The surface covered by the binder was a short β-strand and its neighboring loops on a Rieske 2Fe-2S domain-containing protein from a Candidatus Kapabacteria bacterium.

The target sequence was: MNRHDPEKPQNAEPENPRRQFLGQCTGALQALLFAGVAAPLLEACETSQVIAARGDSGSELNIVVSSLDADGKFLVTGDSERGLDDKRILIVRKAPATFLVMSMECTHQQCEVQPPVNNAINCLCHGSRYNLDGDVTAPQIANQAPLKRYQFTYDAARSIITIPL

The starting design, a 91-residue minibinder, was: QGPEKLFEDDGFEVYLDRLDDKIAFLTFVITDEDGNPYIVGVEVEDVEDKSLKEIGKAGLKFAKKQFKKNPAIREKASKNIKKFEEWIEKQ

Here is the predicted structure of the unmutated complex.
């Protein structure tokens, strides 16, 4: 009997038997990113989820993007990886050297947009719609701005996008 | 529609994407010694009143900071950045 009270000491456990393997994980991957060490080698397959160490220095997010292995793929960050507007982040691979890193904050009245479906990004609050470049395709106000883009770095050797907040 | 390549020097590339009349996005790409790209993307706002020189210099400020943080590319990037600075000053 392991004494674990689920009070693991502080860092995410390294190996979680079942963590997001539901649906089976294929894809390997190294969970390599992190700010906190310890992302042991769980090879996680990321289909439309992100498994990323959070930006532990209090002002940056580190997102593993190895699942973005073809143009047109995207991921949405998890609930703990949000920008300063408290919205999740959408990352789209447009080409091997081109990523779009966008806030999911609708530029009409600050609702969170939905993840892309059929290459469209819809806001359910008032009907704004955007394409995968974040450009407005159905505005609700004149001159509605595109989705905010974040500045970022991408380190291909580690497959990590870092978003300094 | 896609990003425009503004500059290239020895594996260092700079791209501009004008998102609308007020916002531009710059992407800086450098390749390390093992052939892996390192990319920095930065948004520049209020561009309706900025020249290409001003846009490039604003984006480079962030990119230089990121390149200095990465020892694997820092020395290589410094040479490319000097040439980009010379080029952008003439724009």
């Amino acid at each position: 009997m392991n004494r674990h009270d689920p009070e693991k000491p502080q860092n995410a456990e390294p190996e979680n038997p079942r963590r997001q393997f539901l649906g089976q994980c294929t894809g390997a991957l190294q969970a390599l990113l992190f700010a906190g060490v310890a992302a042991p080698l769980l090879e996680a397959c990321e289909t439309s989820q992100v498994i990323a160490a959070r930006g532990d220095s209090g002002s940056e997010l580190n997102i593993v993007v190895s699942s973005l292995d073809a143009d047109g793929k995207f991921l949405v960050t998890g609930d703990s990886e949000r920008g300063l507007d408290d919205k999740r982040i959408l990352i789209v691979r447009k080409a091997p050297a081109t990523f779009l890193v966008m806030s999911m904050e609708c530029t009409h009245q600050q609702c969170e947009v939905q993840p892309p479906v059929n290459n469209a990004i819809n806001c359910l609050c008032h009907g704004s719609r955007y394409n995968l470049d974040g450009d407005v395709t159905a505005p609700q106000i004149a001159n509605q701005a595109p989705l905010k883009r974040y500045q970022f770095t991408y380190d291909a050797a580690r497959s990590i996008i870092t978003i300094p907040l | 529609q896609g990003p425009e390549k503004l500059f290239e020097d020895d594996g260092f590339e700079v791209y501009l994407d004008r998102l609308d009349d007020k916002i531009a996005f710059l992407t800086f790409v450098i390749t390390d010694e093992d052939g892996n790209p390192y990319i920095v993307g930065v948004e520049v706002e209020d561009v309706e009143d900025k020249s290409l020189k001003e846009i490039g210099k604003a984006g480079l400020k962030f990119a230089k900071k990121q390149f200095k943080k990465n020892p694997a590319i820092r020395e290589k990037a410094s040479k490319n950045i000097k040439k980009f600075e010379e080029w952008i000053e003439k724009q």

All structures and binding effects described here came from computational prediction; none was measured.

The binder's fourth strand lay along the target strand, with binder P37, I39 and G41 making backbone hydrogen bonds to target A156, Y154 and F152, respectively. Its second and third strands faced the target loop around R149, and its first helix reached target Q151, T153 and P164. In each round, a script introduced mutations into the parent sequence, the best design found up to then.

In round 1, D17→A, L19→I and E43→D were predicted to be highly unfavorable for binding. Binder E43 had formed a salt bridge with target K148, while L19 rested against target R149 and D17 grazed it. The shorter aspartate may have fallen short of the lysine, but the variant had no reliable placement in which to check this.

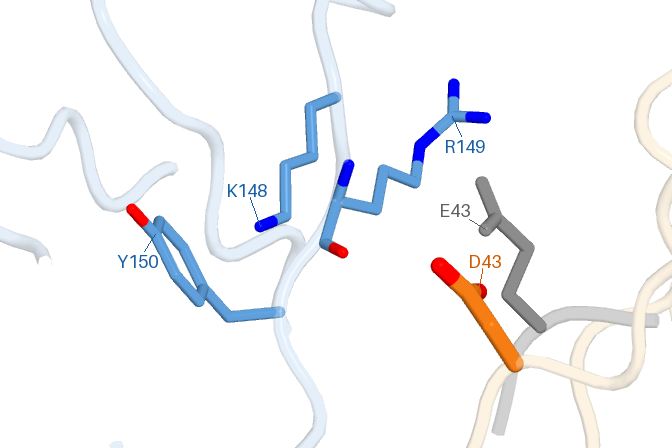
Binder E43→D near target K148, R149 and Y150, with the old side chain in gray, the new one in orange and target residues in blue. Only one of the repeated predictions is pictured each time, with dashes for its possible hydrogen bonds; the description keeps to bonds found in a majority of the models.

Round 2 introduced F25→V, Y38→W and F62→L, which were predicted to leave a far poorer binder. Binder F25 had covered target R149, Y150 and F152; Y38 had met T153 and D155; and F62 had met Q151 and P164. No convincing complex emerged, perhaps because two aromatic side chains shrank while another grew.

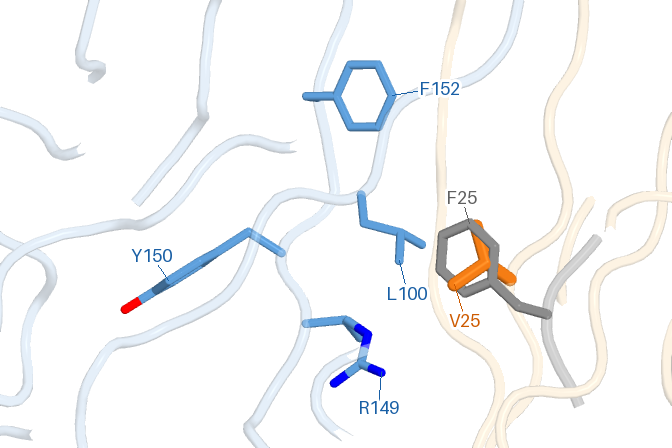
Binder F25→V beside target L100, R149, Y150 and F152.

In round 3, L19→E, P37→I and F62→N made the design a much poorer predicted binder than the parent sequence. Nonpolar contacts with target R149, A156 and P164 were all altered at once, and the binder's position became uncertain. Added polarity and the loss of proline's rigidity were both possible causes.

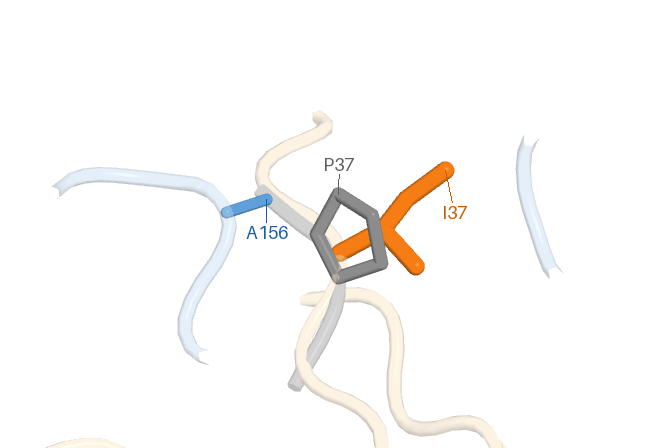
Binder P37→I near target A156, with the variant laid onto the parent's pose.

Round 4 paired D20→N with D46→N, and the prediction was, in a word, better. On the second strand, binder D20 had only brushed target P146, and N20 brushed A145 as well. Loop position 46 made no lasting contact in either form. These contacts explained little, although removing two negative charges may have helped. Both mutations were carried forward.

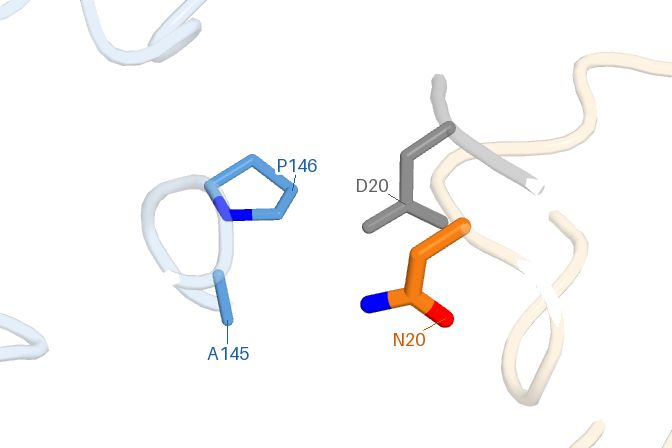
Binder D20→N beside target A145 and P146.

With P37→E, Y38→H and E54→K, the binder of round 5 was a far weaker predicted hit than the parent sequence. Binder P37 had nestled against target A97 and A156, and Y38 had stretched along T153, Y154 and D155. The variant could not be placed with confidence. Since helix residue E54 had no steady contact, the strand mutations were the likelier cause.

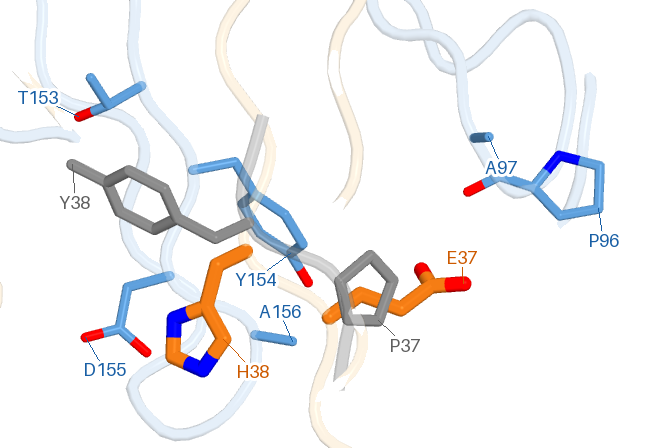
Binder P37→E and Y38→H with target A97 and T153 through A156.

After Y38→R and E43→L in round 6, the modelled interface was much less stable. Binder R38 formed a salt bridge with target D155, while L43 exchanged the K148 salt bridge for contacts with target L100 and R149 and a backbone hydrogen bond to Q151. However, the binder shifted: target R149 lost a salt bridge to binder D17 and its contacts with L19 and F25. The new interactions apparently did not repay those losses.

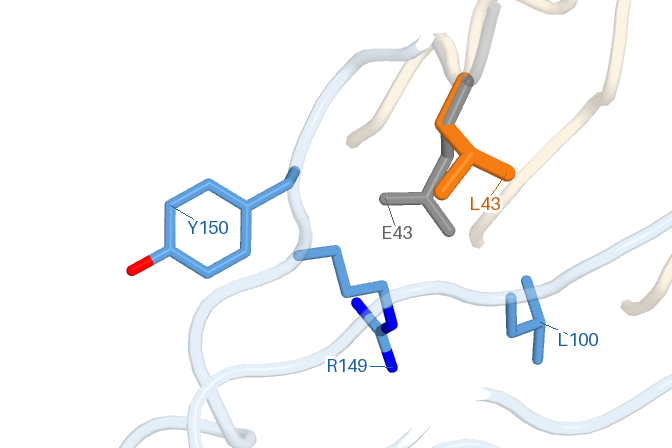
Binder E43→L near target L100, R149 and Y150, with the old binder laid onto the new pose.

In round 7, D17→E, E43→L and G59→A were predicted to be highly favorable for binding. Binder E17 kept the salt bridge to target R149, and L43 again leaned on R149 and made a backbone hydrogen bond to Q151. Some contacts with target Y150, Q151 and Y154 lapsed elsewhere. Binder A59 had no steady contact, but alanine generally suits a helix better than glycine. All three mutations entered the parent sequence. E43→L had now appeared in opposite outcomes, showing why a mutation cannot be judged apart from its companions.

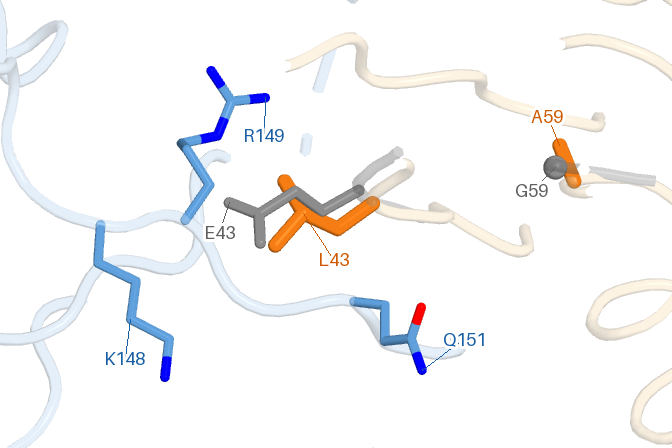
Binder E43→L and G59→A with target K148, R149 and Q151.

Round 8 brought L19→F, F25→M and P37→F, which were expected to leave a far poorer binder. The original side chains had lain against target R149, F152 and the A97 and A156 pair, respectively. No dependable pose remained. The new rings may have been too bulky, and methionine may have been a poor substitute for a flat ring against F152.

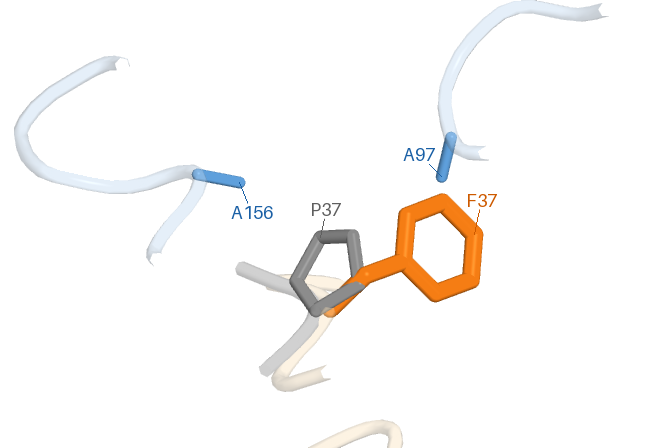
Binder P37→F near target A97 and A156, with the variant laid onto the parent's pose.

In round 9, E17→N and F62→R made the design a much poorer predicted binder of the target. Neutral asparagine could not preserve the salt bridge to target R149, and arginine put a charge where a ring had rested on Q151 and P164. Either could explain why the complex was no longer well defined.

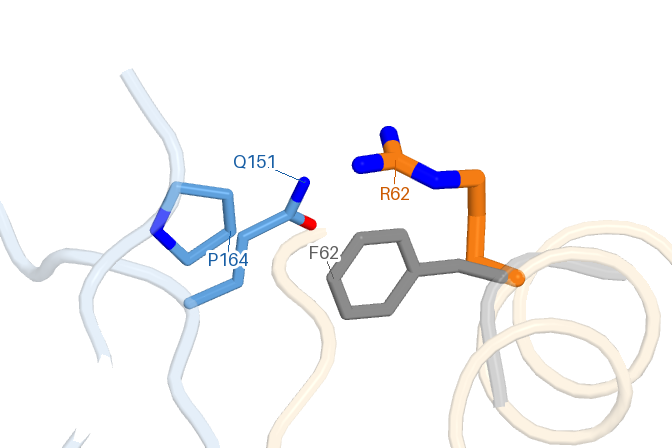
Binder F62→R near target Q151 and P164, with the variant laid onto the parent's pose.

Round 10 combined Y38→I with F62→R, and the prediction was, in short, far worse. Binder Y38 had touched target D155, and F62 had covered Q151 and P164; without them, no trustworthy arrangement emerged. Suspicion of arginine at position 62 grew, although it had not been tested alone.

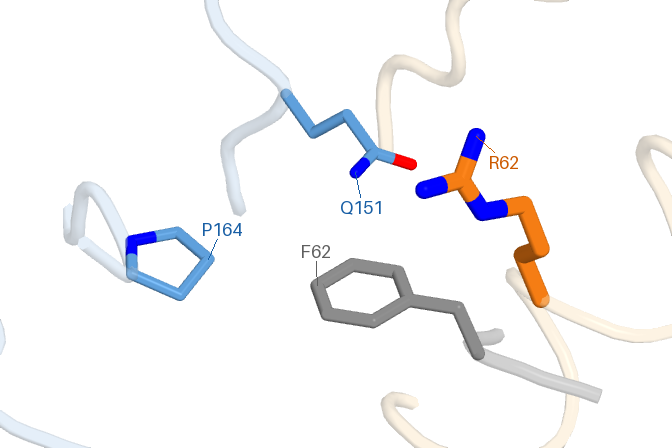
Binder F62→R beside target Q151 and P164.

Carrying T27→N, V42→S and F62→Y, the binder of round 11 was a stronger predicted hit than the parent sequence. Binder Y62 stayed against target Q151 and P164, consistent with the tendency of aromatic rings to stack on proline. N27 now grazed target F152, S42 touched Q151 as lightly as valine had, and L43 settled against Q151. No single mutation could claim the gain, and all three were kept.

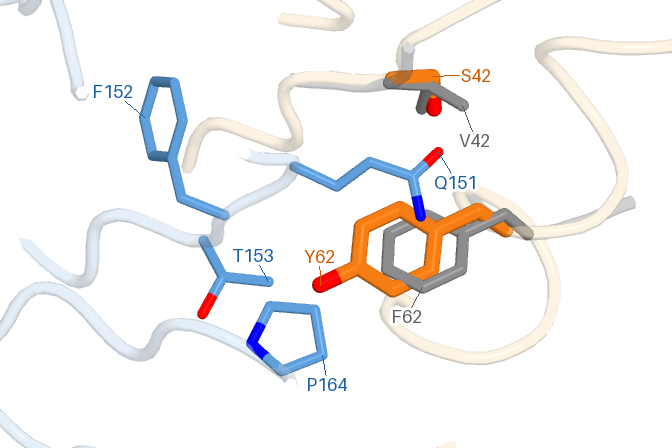
Binder F62→Y and V42→S with target Q151, F152, T153 and P164.

After E17→D and L19→F in round 12, the interface was predicted to be far less stable. Binder F19 retained contact with target R149 and added L100, but D17 lost the salt bridge to R149, and L43 no longer rested on Q151. Aspartate had made that bridge in an earlier parent, so length alone was not the explanation; the larger ring nearby may have interfered.

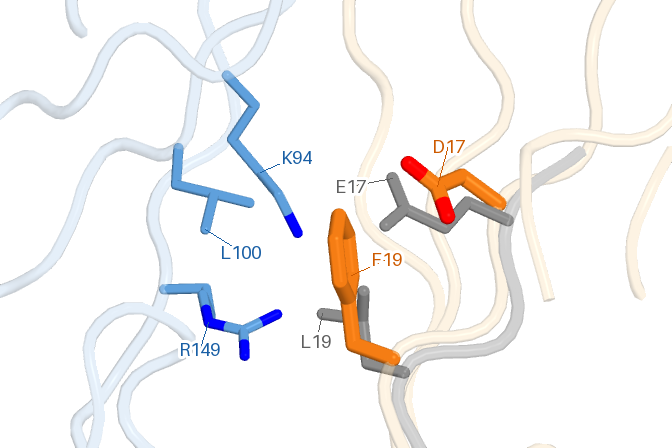
Binder L19→F and E17→D near target K94, L100 and R149, with the old binder laid onto the new pose.

In round 13, L19→V, N36→F and V40→F were computed to be strongly unfavorable for binding. The replaced residues had met target R149, A157 and T153, respectively, and the variant found no clear binding position. Two large rings may have crowded the paired strands, while valine offered less reach toward R149.

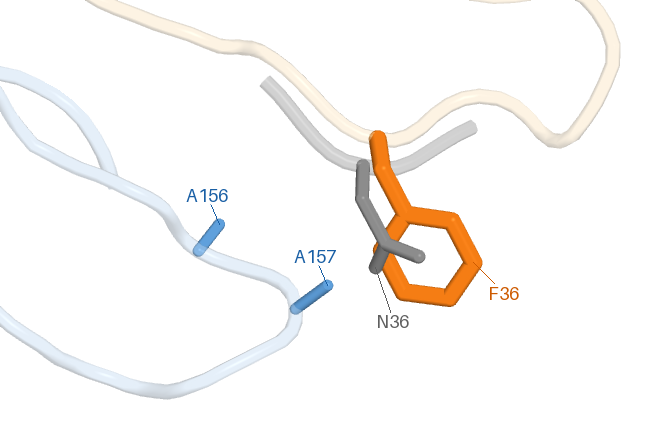
Binder N36→F near target A156 and A157, with the variant laid onto the parent's pose.

Round 14 restored three starting residues through S42→V, L43→E and Y62→F, and was predicted to leave a poorer binder. Position 42 still only brushed target Q151. Binder E43 kept the backbone hydrogen bond to Q151 but lost leucine's close fit against it, and F62 held Q151 without P164. Looser packing around this patch plausibly explained the decline.

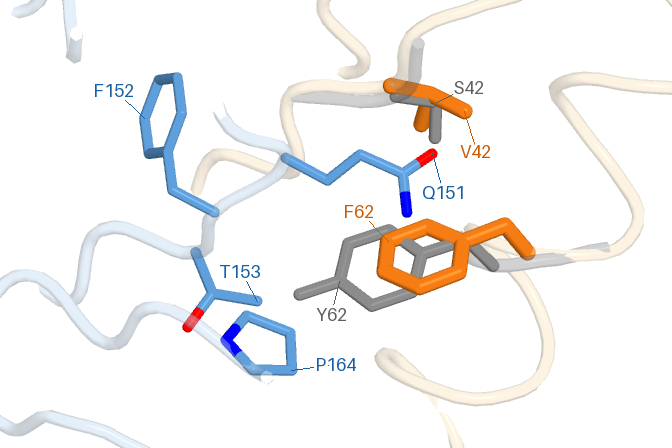
Binder Y62→F and S42→V with target Q151, F152, T153 and P164.

In round 15, F25→Q, N36→F and V40→E made the design a far poorer predicted binder than the parent sequence. Polar groups replaced the ring over target R149, Y150 and F152 and the valine against T153, while bulk was added beside A157. Burying polar groups without partners is costly, but the pose was too uncertain to confirm that explanation.

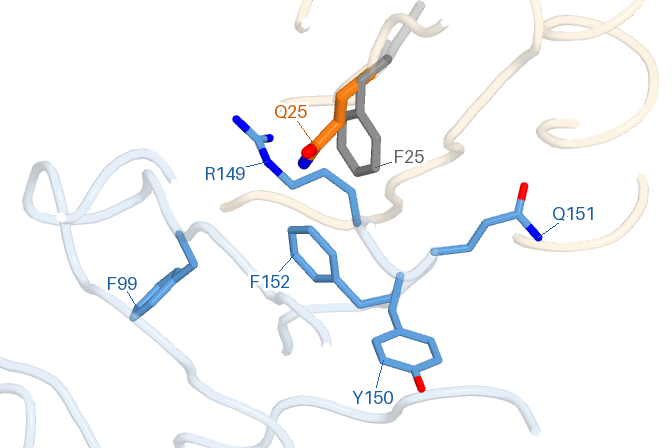
Binder F25→Q near target F99 and R149 through F152, with the variant laid onto the parent's pose.

Round 16 tested L19→M, F25→V and P37→M, and the computed verdict was much worse. Binder M19 still lay against target R149, and M37 kept the backbone hydrogen bond to A156 while contacting P96 and A97. V25, however, lost target Y150 and F152 and scarcely reached R149, and the salt bridge from binder E17 disappeared. The contacts pointed toward the missing ring without isolating it.

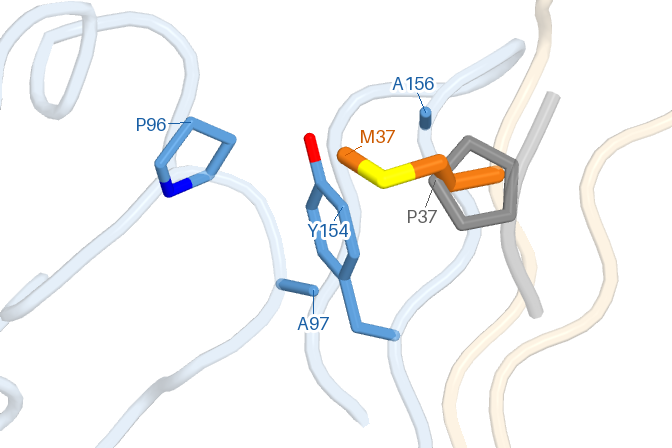
Binder P37→M with target P96, A97, Y154 and A156.

After E17→R and Y38→F in round 17, the modelled interface was much less stable. Binder R17, now of the same charge as target R149, lay against A95 and T98 instead, and F38 kept none of tyrosine's contacts with T153, Y154 and D155. The binder moved, drawing L19 and F25 off R149 and breaking the backbone hydrogen bond between P37 and target A156. Charge repulsion and the missing hydroxyl could both have contributed.

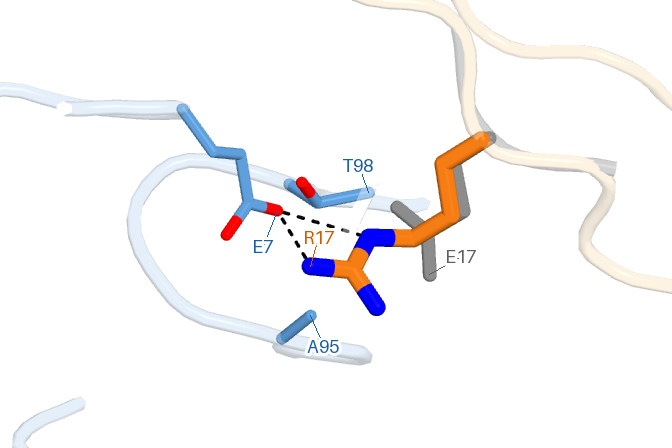
Binder E17→R near target E7, A95 and T98, with the old binder laid onto the new pose.

The best design was therefore that of round 11, carrying D17→E, D20→N, T27→N, V42→S, E43→L, D46→N, G59→A and F62→Y. It was predicted to bind far better than the starting design, through a confidently modelled interface.

Its sequence was: QGPEKLFEDDGFEVYLERLNDKIAFLNFVITDEDGNPYIVGSLVENVEDKSLKEIGKAALKYAKKQFKKNPAIREKASKNIKKFEEWIEKQ

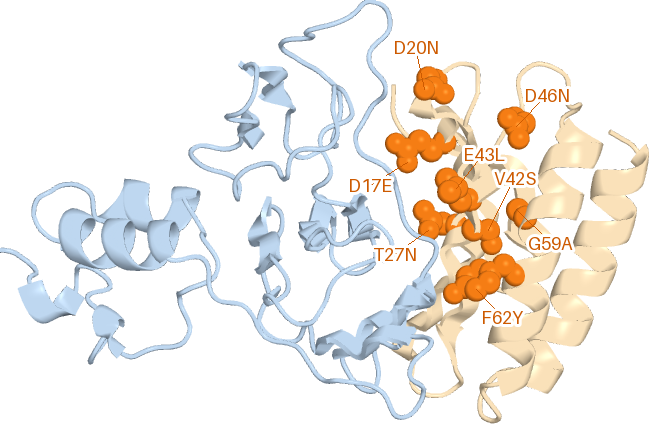
The final complex, with the target in pale blue, the binder in pale orange and side chains that differ from the start as orange spheres.

For this target, the predictions favored a binder strand making backbone hydrogen bonds at positions 37, 39, 41 and 43. Along it, they favored proline at 37 and isoleucine at 39 beside target A97, tyrosine at 38 across T153 to D155, compact valine at 40 against T153, and leucine at 43 against Q151. Target R149 was best served by glutamate at binder position 17 to pair with its charge, together with leucine at 19 and phenylalanine at 25, whose ring also covered target Y150 and F152. On the helix, the preference was for an aromatic residue at 62, tyrosine in the best design, over target Q151 and P164.

The predictions disfavored designs that removed or reversed the charge at binder position 17, gave up the ring at 25 or 62, replaced L19, P37 or Y38, or put bulk at 36 along with bulk or charge at 40. Because every round combined mutations, these preferences were inferred from recurring patterns, and the clearest was to avoid new contacts that came at the expense of the grip on target R149.